# Designing a minibinder against molybdenum cofactor guanylyltransferase protein B

The target, molybdenum cofactor guanylyltransferase protein B: MGKLVMAFSGPSNSGKTTLISKLTKEFLARKLKVAVIKHDPADKASFDTEGKDSFKFFQSGADVLVLSPKRSTLFSHSSMDIEQALSLIDADLVLVEGLKTLKLPRISVFCKEVDESYFKYSQAISSYEKPKTEELTWLHLDDINGLCEYILKNAKELD

The starting binder: NDPPFLIIIELGEGRAQLEFEVDLEATLKQLEKMEKKAEKNPKFFEEWLPAIRAWKEAVEEELAQ

All structures and binding effects here were computed and would need experiments to confirm them.

## The binder's strands and helices

The first variant changed P to V at position 4, L to F at position 6 and L to G at position 18. Binder P4 had touched target K31, L6 had rested against target T24, L28 and V34, and L18 had paired backbones with target L74. As long as these mutations were included, the binder was predicted to fall far short of the parent sequence. No reliable bound structure emerged. Glycine may have destabilized the second strand, although no mutation was isolated.

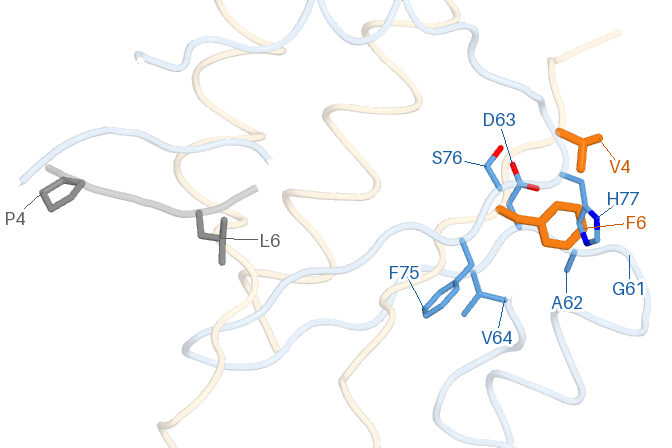
L to F at position 6 and P to V at position 4, overlaid on the parent's pose near target V64 and F75, with old side chains gray, new ones orange and target residues blue. Throughout, dashed lines are the polar contacts of just the one model drawn; a bond that most other predictions lack is treated as absent in the text.

Next came A to Q at position 54, where alanine had grazed target L65. The predicted binding outlook was neutral, and the parent sequence was kept. Glutamine found no lasting contact, so its extra length apparently went unused.

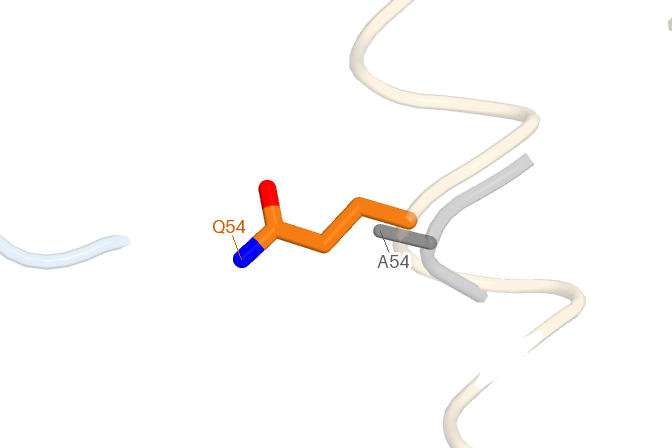
A to Q at position 54, with no target residue near enough to draw.

Another variant combined A to Y at position 16, F to H at position 20 and F to R at position 44. Binder A16 and F20 had paired backbones with target S76 and S72, while F44 had leaned on target E83 and Q84. With these mutations, predicted binding weakened sharply. The backbone bonds survived and Y16 reached target S78 and S79, but R44 lost the packing. Removing the phenylalanines may have cost both interface and core support.

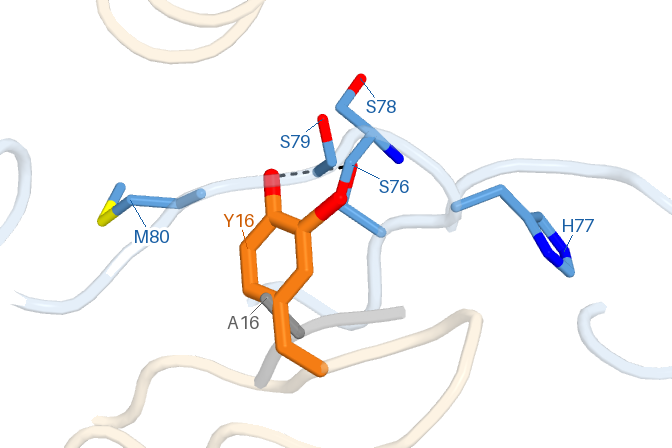
A to Y at position 16, beside target S76, S78 and S79.

L to Y at position 24 replaced a first-helix leucine that had brushed target S68, P69 and S72. Carrying it, the binder was expected to track the parent sequence closely, and it was not adopted. Tyrosine lay against target L67, S68 and P69 and hydrogen-bonded to the S68 backbone. Added contacts alone evidently did not guarantee a gain.

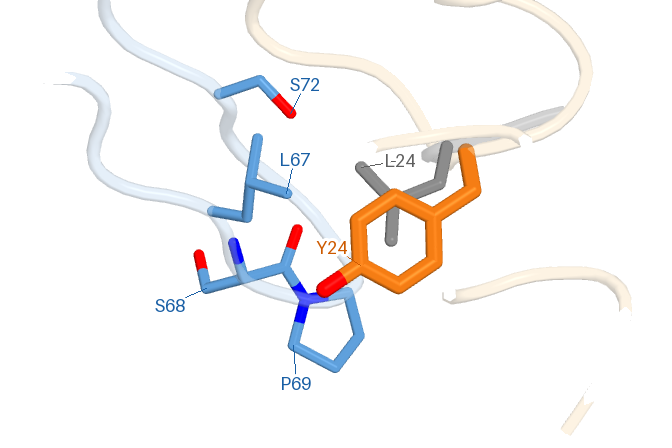
L to Y at position 24, with target L67, S68, P69 and S72.

The next variant changed I to D at position 7, A to N at position 16, F to E at position 20 and E to T at position 47. Binder I7 had paired with target V34 and V36 and touched A35. Binder A16 and F20 had paired with target S76 and S72, and E47 had skimmed target S78 and S79. The computed outlook was strongly negative, and the binder could not be placed with confidence. Aspartate and asparagine generally form strands poorly, and charges at formerly hydrophobic positions may have compounded the problem.

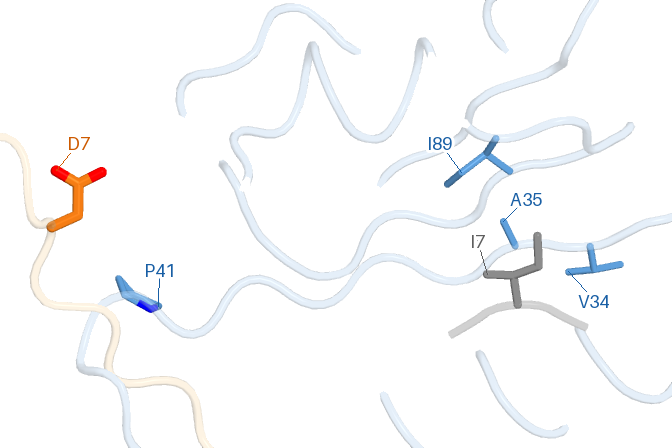
I to D at position 7, overlaid on the parent's pose near target V34, A35 and I89.

F to G at position 20 was then made alone, at the residue paired with target S72. With glycine there, predicted binding weakened greatly. The backbone bond remained, so the contacts did not explain the loss. The ring probably supported the binder's own fold, which would also fit the histidine and glutamate variants.

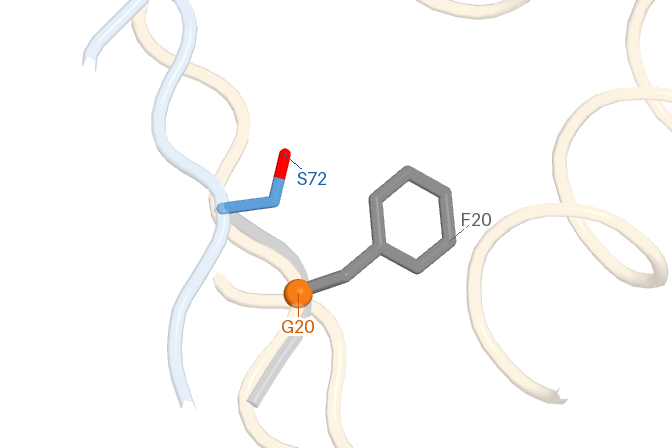
F to G at position 20, opposite target S72.

## The first strand and its flanking loops

Still from the starting sequence, a variant changed I to Y at position 9, R to Y at position 15, A to L at position 16 and V to I at position 59. Binder I9 had paired with target V36 and K38 and nestled against I37 and I89. Binder R15 had touched target F58, A16 had paired with target S76, and V59 had grazed target L67. As long as this set was included, the binder was predicted to underperform the parent sequence. Binder Y15, L16 and I59 added packing with target F75, M80 and L67, respectively, but Y9 lost its backbone bonds. Its bulk may have pried the strands apart.

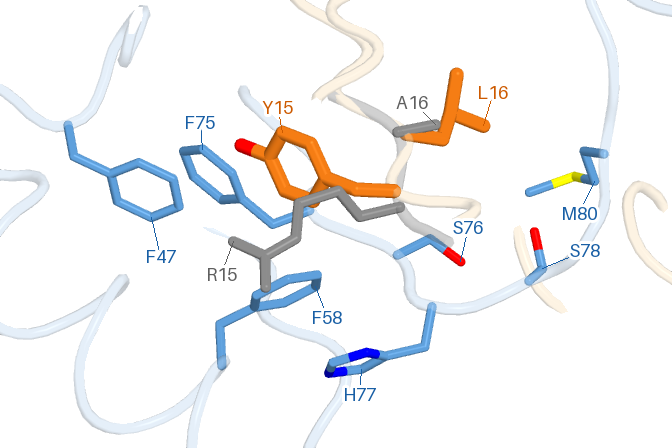
R to Y at position 15 and A to L at position 16, with target F58, F75 and M80.

L to H at position 11 came with F to Y at position 44, E to P at position 47 and E to R at position 62. Binder L11 had paired with target K38 and D40 and sat among I37, M80, D81 and I82. Binder F44 had touched target E83 and Q84, while both glutamates had made only glancing contact. The predicted outlook was negative. Binder H11 turned toward target D43 and F47, abandoning the pairing and the hydrophobic cluster. That loss, or proline in a helix, probably outweighed a new bond from R62 to the target L67 backbone.

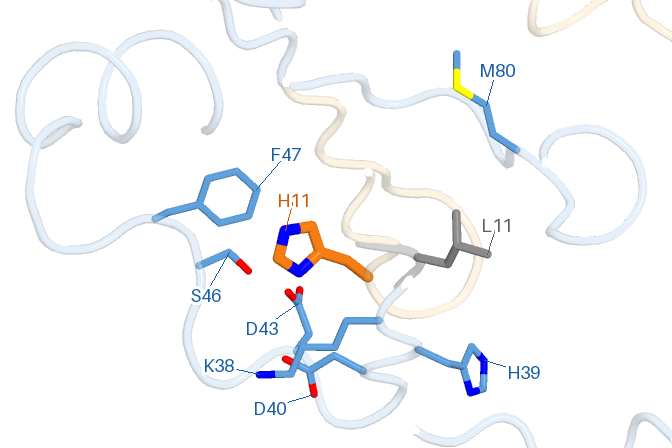
L to H at position 11, with target K38, D40, D43 and F47.

F to Y at position 5 altered a loop residue that had lain against target K33 and paired with V34. With tyrosine, predicted binding improved, and this variant became the parent sequence. Binder Y5 kept those contacts and added a hydrogen bond to the target D90 backbone. The hydroxyl likely supplied a donor where the ring already fitted.

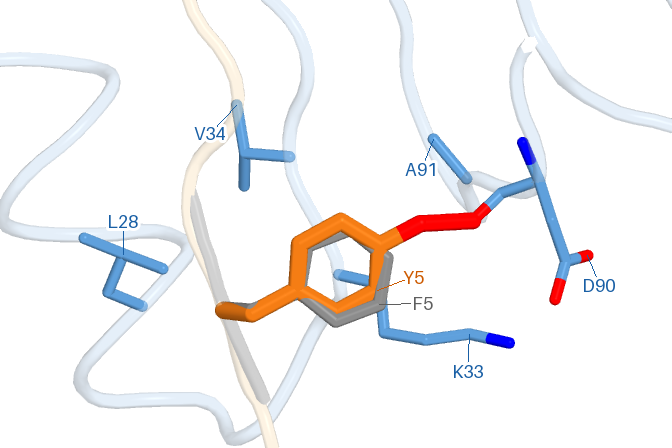
F to Y at position 5, with target K33, V34 and D90.

The following variant changed E to S at position 10, R to G at position 15 and K to R at position 37. Binder E10 had formed a salt bridge with target K38, and R15 had bridged to target D43 while touching F47 and F58. Binder K37 had contacted target L88 and the I89 backbone. Carrying these mutations, the binder was predicted to outbind the parent sequence, which it replaced. The old bridges disappeared, but R37 formed one with target D90, and the binder's G14 backbone bonded to target D43. Arginine's reach or a more pliable turn could have been responsible.

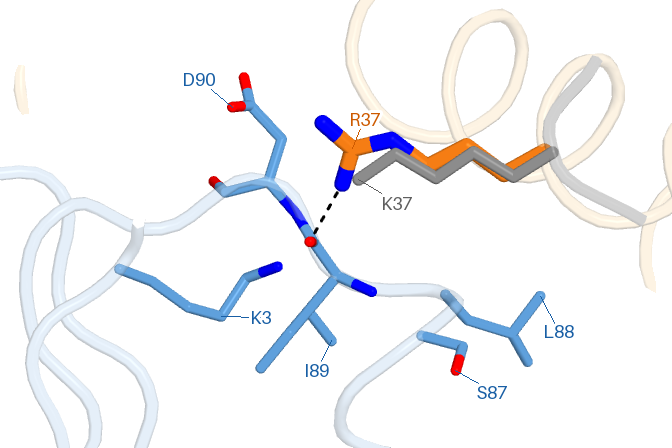
K to R at position 37, with target K3, L88, I89 and D90.

I to L at position 9 came next. In the new parent sequence, isoleucine had paired with target V36 and K38 and touched A85. The computed outlook was neutral, so isoleucine stayed. Leucine preserved the pairing and also reached target I37 and I89, although the binder's loop lost its bonds to target D43. This site appeared to accept either aliphatic shape.

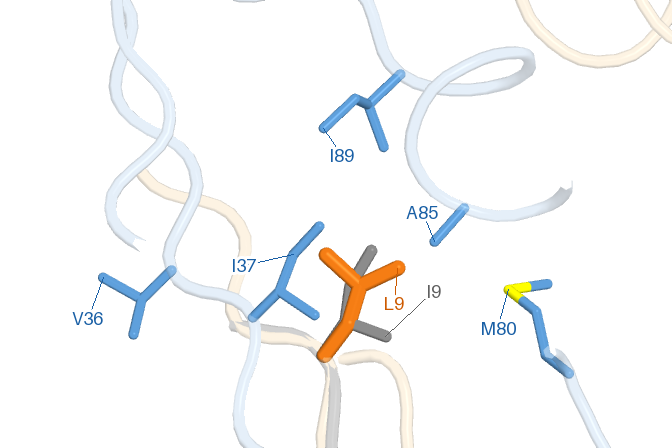
I to L at position 9, among target I37, A85 and I89.

Another variant changed G to E at position 12, G to L at position 15 and Q to N at position 30. Both glycines had hovered near target D43, and Q30 near target K33 and D90. With these mutations, modelled binding weakened sharply. Binder L15 reached target F58, but E12 sat beside the negative charge of target D40, and the loop's backbone bonds to target D43 vanished. Repulsion and a stiffer turn were both plausible causes.

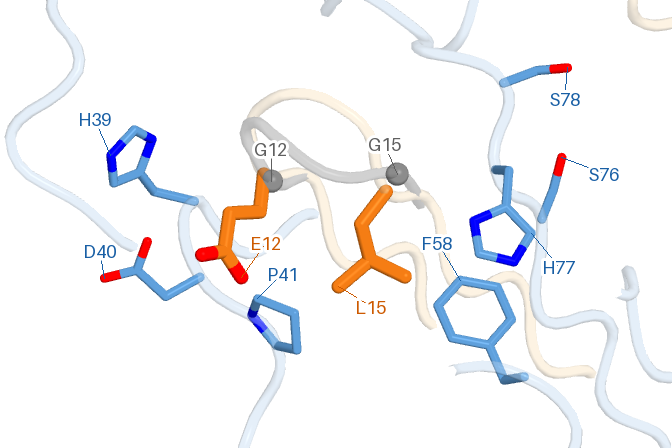
G to L at position 15 and G to E at position 12, with target D40, P41 and F58.

L to I at position 6 was combined with L to K at position 11, E to Q at position 21 and A to L at position 58. Binder L6 had covered target T24, L28 and V34, and L11 had engaged target I37, M80 and I82; the others had scarcely reached the target. As long as these mutations were present, the binder was predicted to trail the parent sequence by a wide margin. Both first-strand sites lost their packing, and K11 also lost its backbone pairing. Lysine probably suited the hydrophobic cluster poorly, and contact between L58 and target L65 did not compensate.

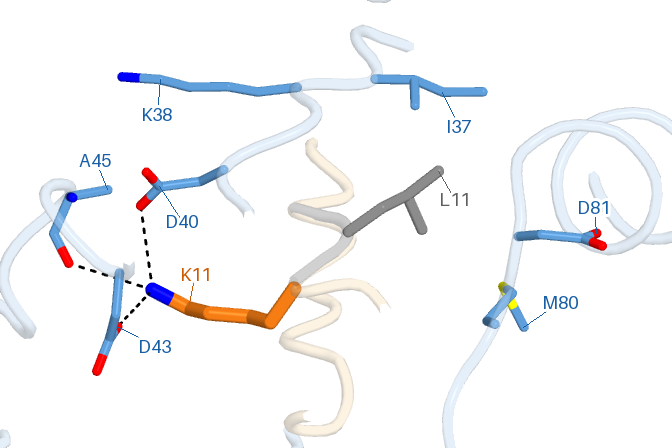
L to K at position 11, with target I37, K38, D40 and M80.

## The surfaces around target D90 and T73

The next variant changed Y to F at position 5, I to E at position 7 and K to G at position 33. Binder Y5 had bonded to the backbone of target D90, binder K33 had formed a salt bridge with that aspartate, and I7 had touched target A35 and I89. The predicted outlook was negative. Those links to target D90 disappeared, as did the bridge from binder R37. Binder E7 kept its strand pairing but lost target I89. The result fitted the earlier benefit of tyrosine, although each mutation could have contributed.

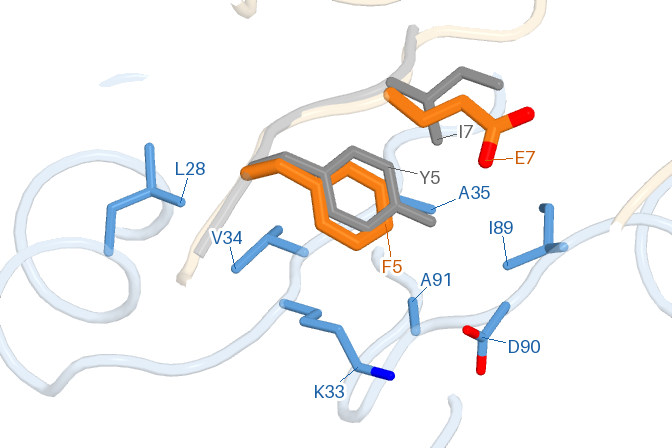
Y to F at position 5 and I to E at position 7, with target A35, I89 and D90.

L to Y at position 11 came with E to R at position 19, M to E at position 34 and W to F at position 48. Binder L11 had occupied its hydrophobic cluster, E19 had contacted target R71 and T73, M34 had met target L88, and W48 had spread across target S76 and S78 through M80. With this set, predicted binding weakened greatly. No dependable pose remained, so explanations were tentative: tyrosine may have crowded the cluster, arginine may have repelled target R71, and glutamate was an unlikely partner for target L88.

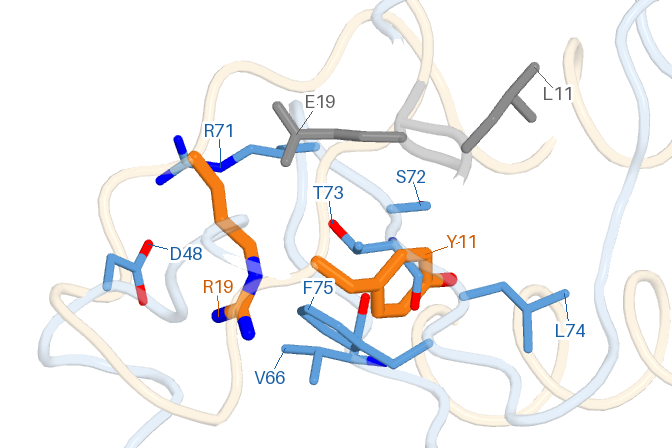
L to Y at position 11 and E to R at position 19, overlaid on the parent's pose near target R71 and T73.

A further variant changed I to L at position 7, Q to M at position 17, E to Q at position 19 and K to E at position 43. Binder I7 had touched target A35 and I89, Q17 target T73 and F75, and E19 target R71 and T73; binder K43 had lacked a steady partner. Carrying these mutations, the binder was predicted to outbind the parent sequence, and all were kept. The new residues retained largely the same partners, while binder I9 took over target I89 and binder W55 bonded to target S72. Methionine may have suited the target F75 ring better, but the contacts singled out no cause.

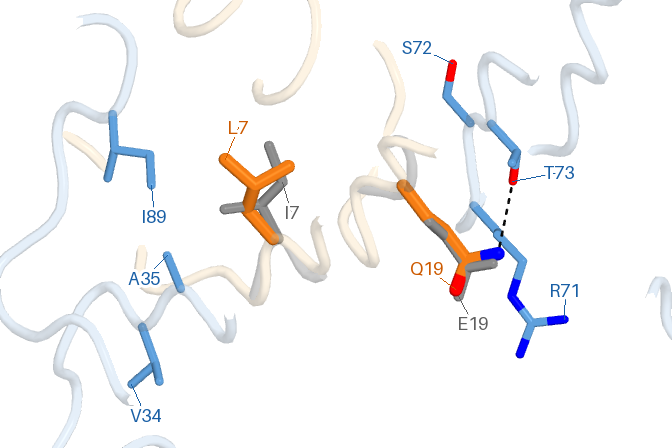
I to L at position 7 and E to Q at position 19, with target V34, A35, R71 and T73.

## The whole interface

That last variant was the best overall, predicted to bind far better than the start: NDPPYLLIISLGEGGAMLQFEVDLEATLKQLEKMEKRAEKNPEFFEEWLPAIRAWKEAVEEELAQ

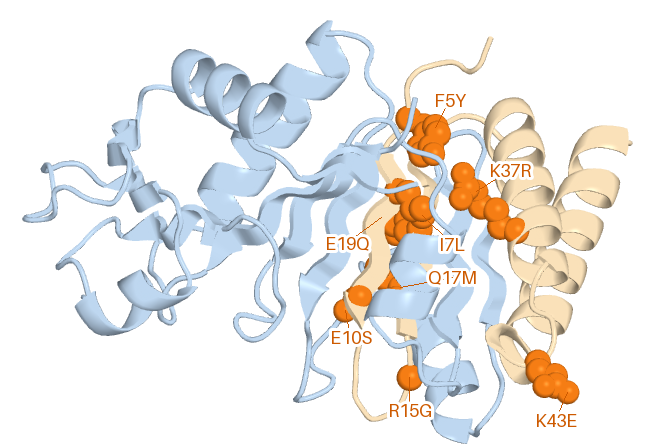
The final complex, with the target pale blue, the binder pale orange and side chains that differ from the start as orange spheres.

The predictions favored a binder whose strands paired with the target backbone along V34 to D40 and S72 to S78. The first strand carried aliphatic side chains: leucine at positions 6 and 11, and leucine or isoleucine at 7 and 9. Single mutations gave the clearest evidence, supporting tyrosine at position 5 and phenylalanine at 20.

Grouped mutations suggested glycines at binder positions 12 and 15, positive residues at 33 and 37 facing target D90, and uncharged methionine and glutamine at 17 and 19. Binder M34, F44, F45, W48, I52 and W55 supplied hydrophobic packing from the helices, although none was varied alone.

The predictions disfavored variants with glycine within the strands, charges or bulky rings at the first strand's aliphatic sites, or an acidic residue beside target D40. Extra contacts at the edges never made up for lost strand pairing.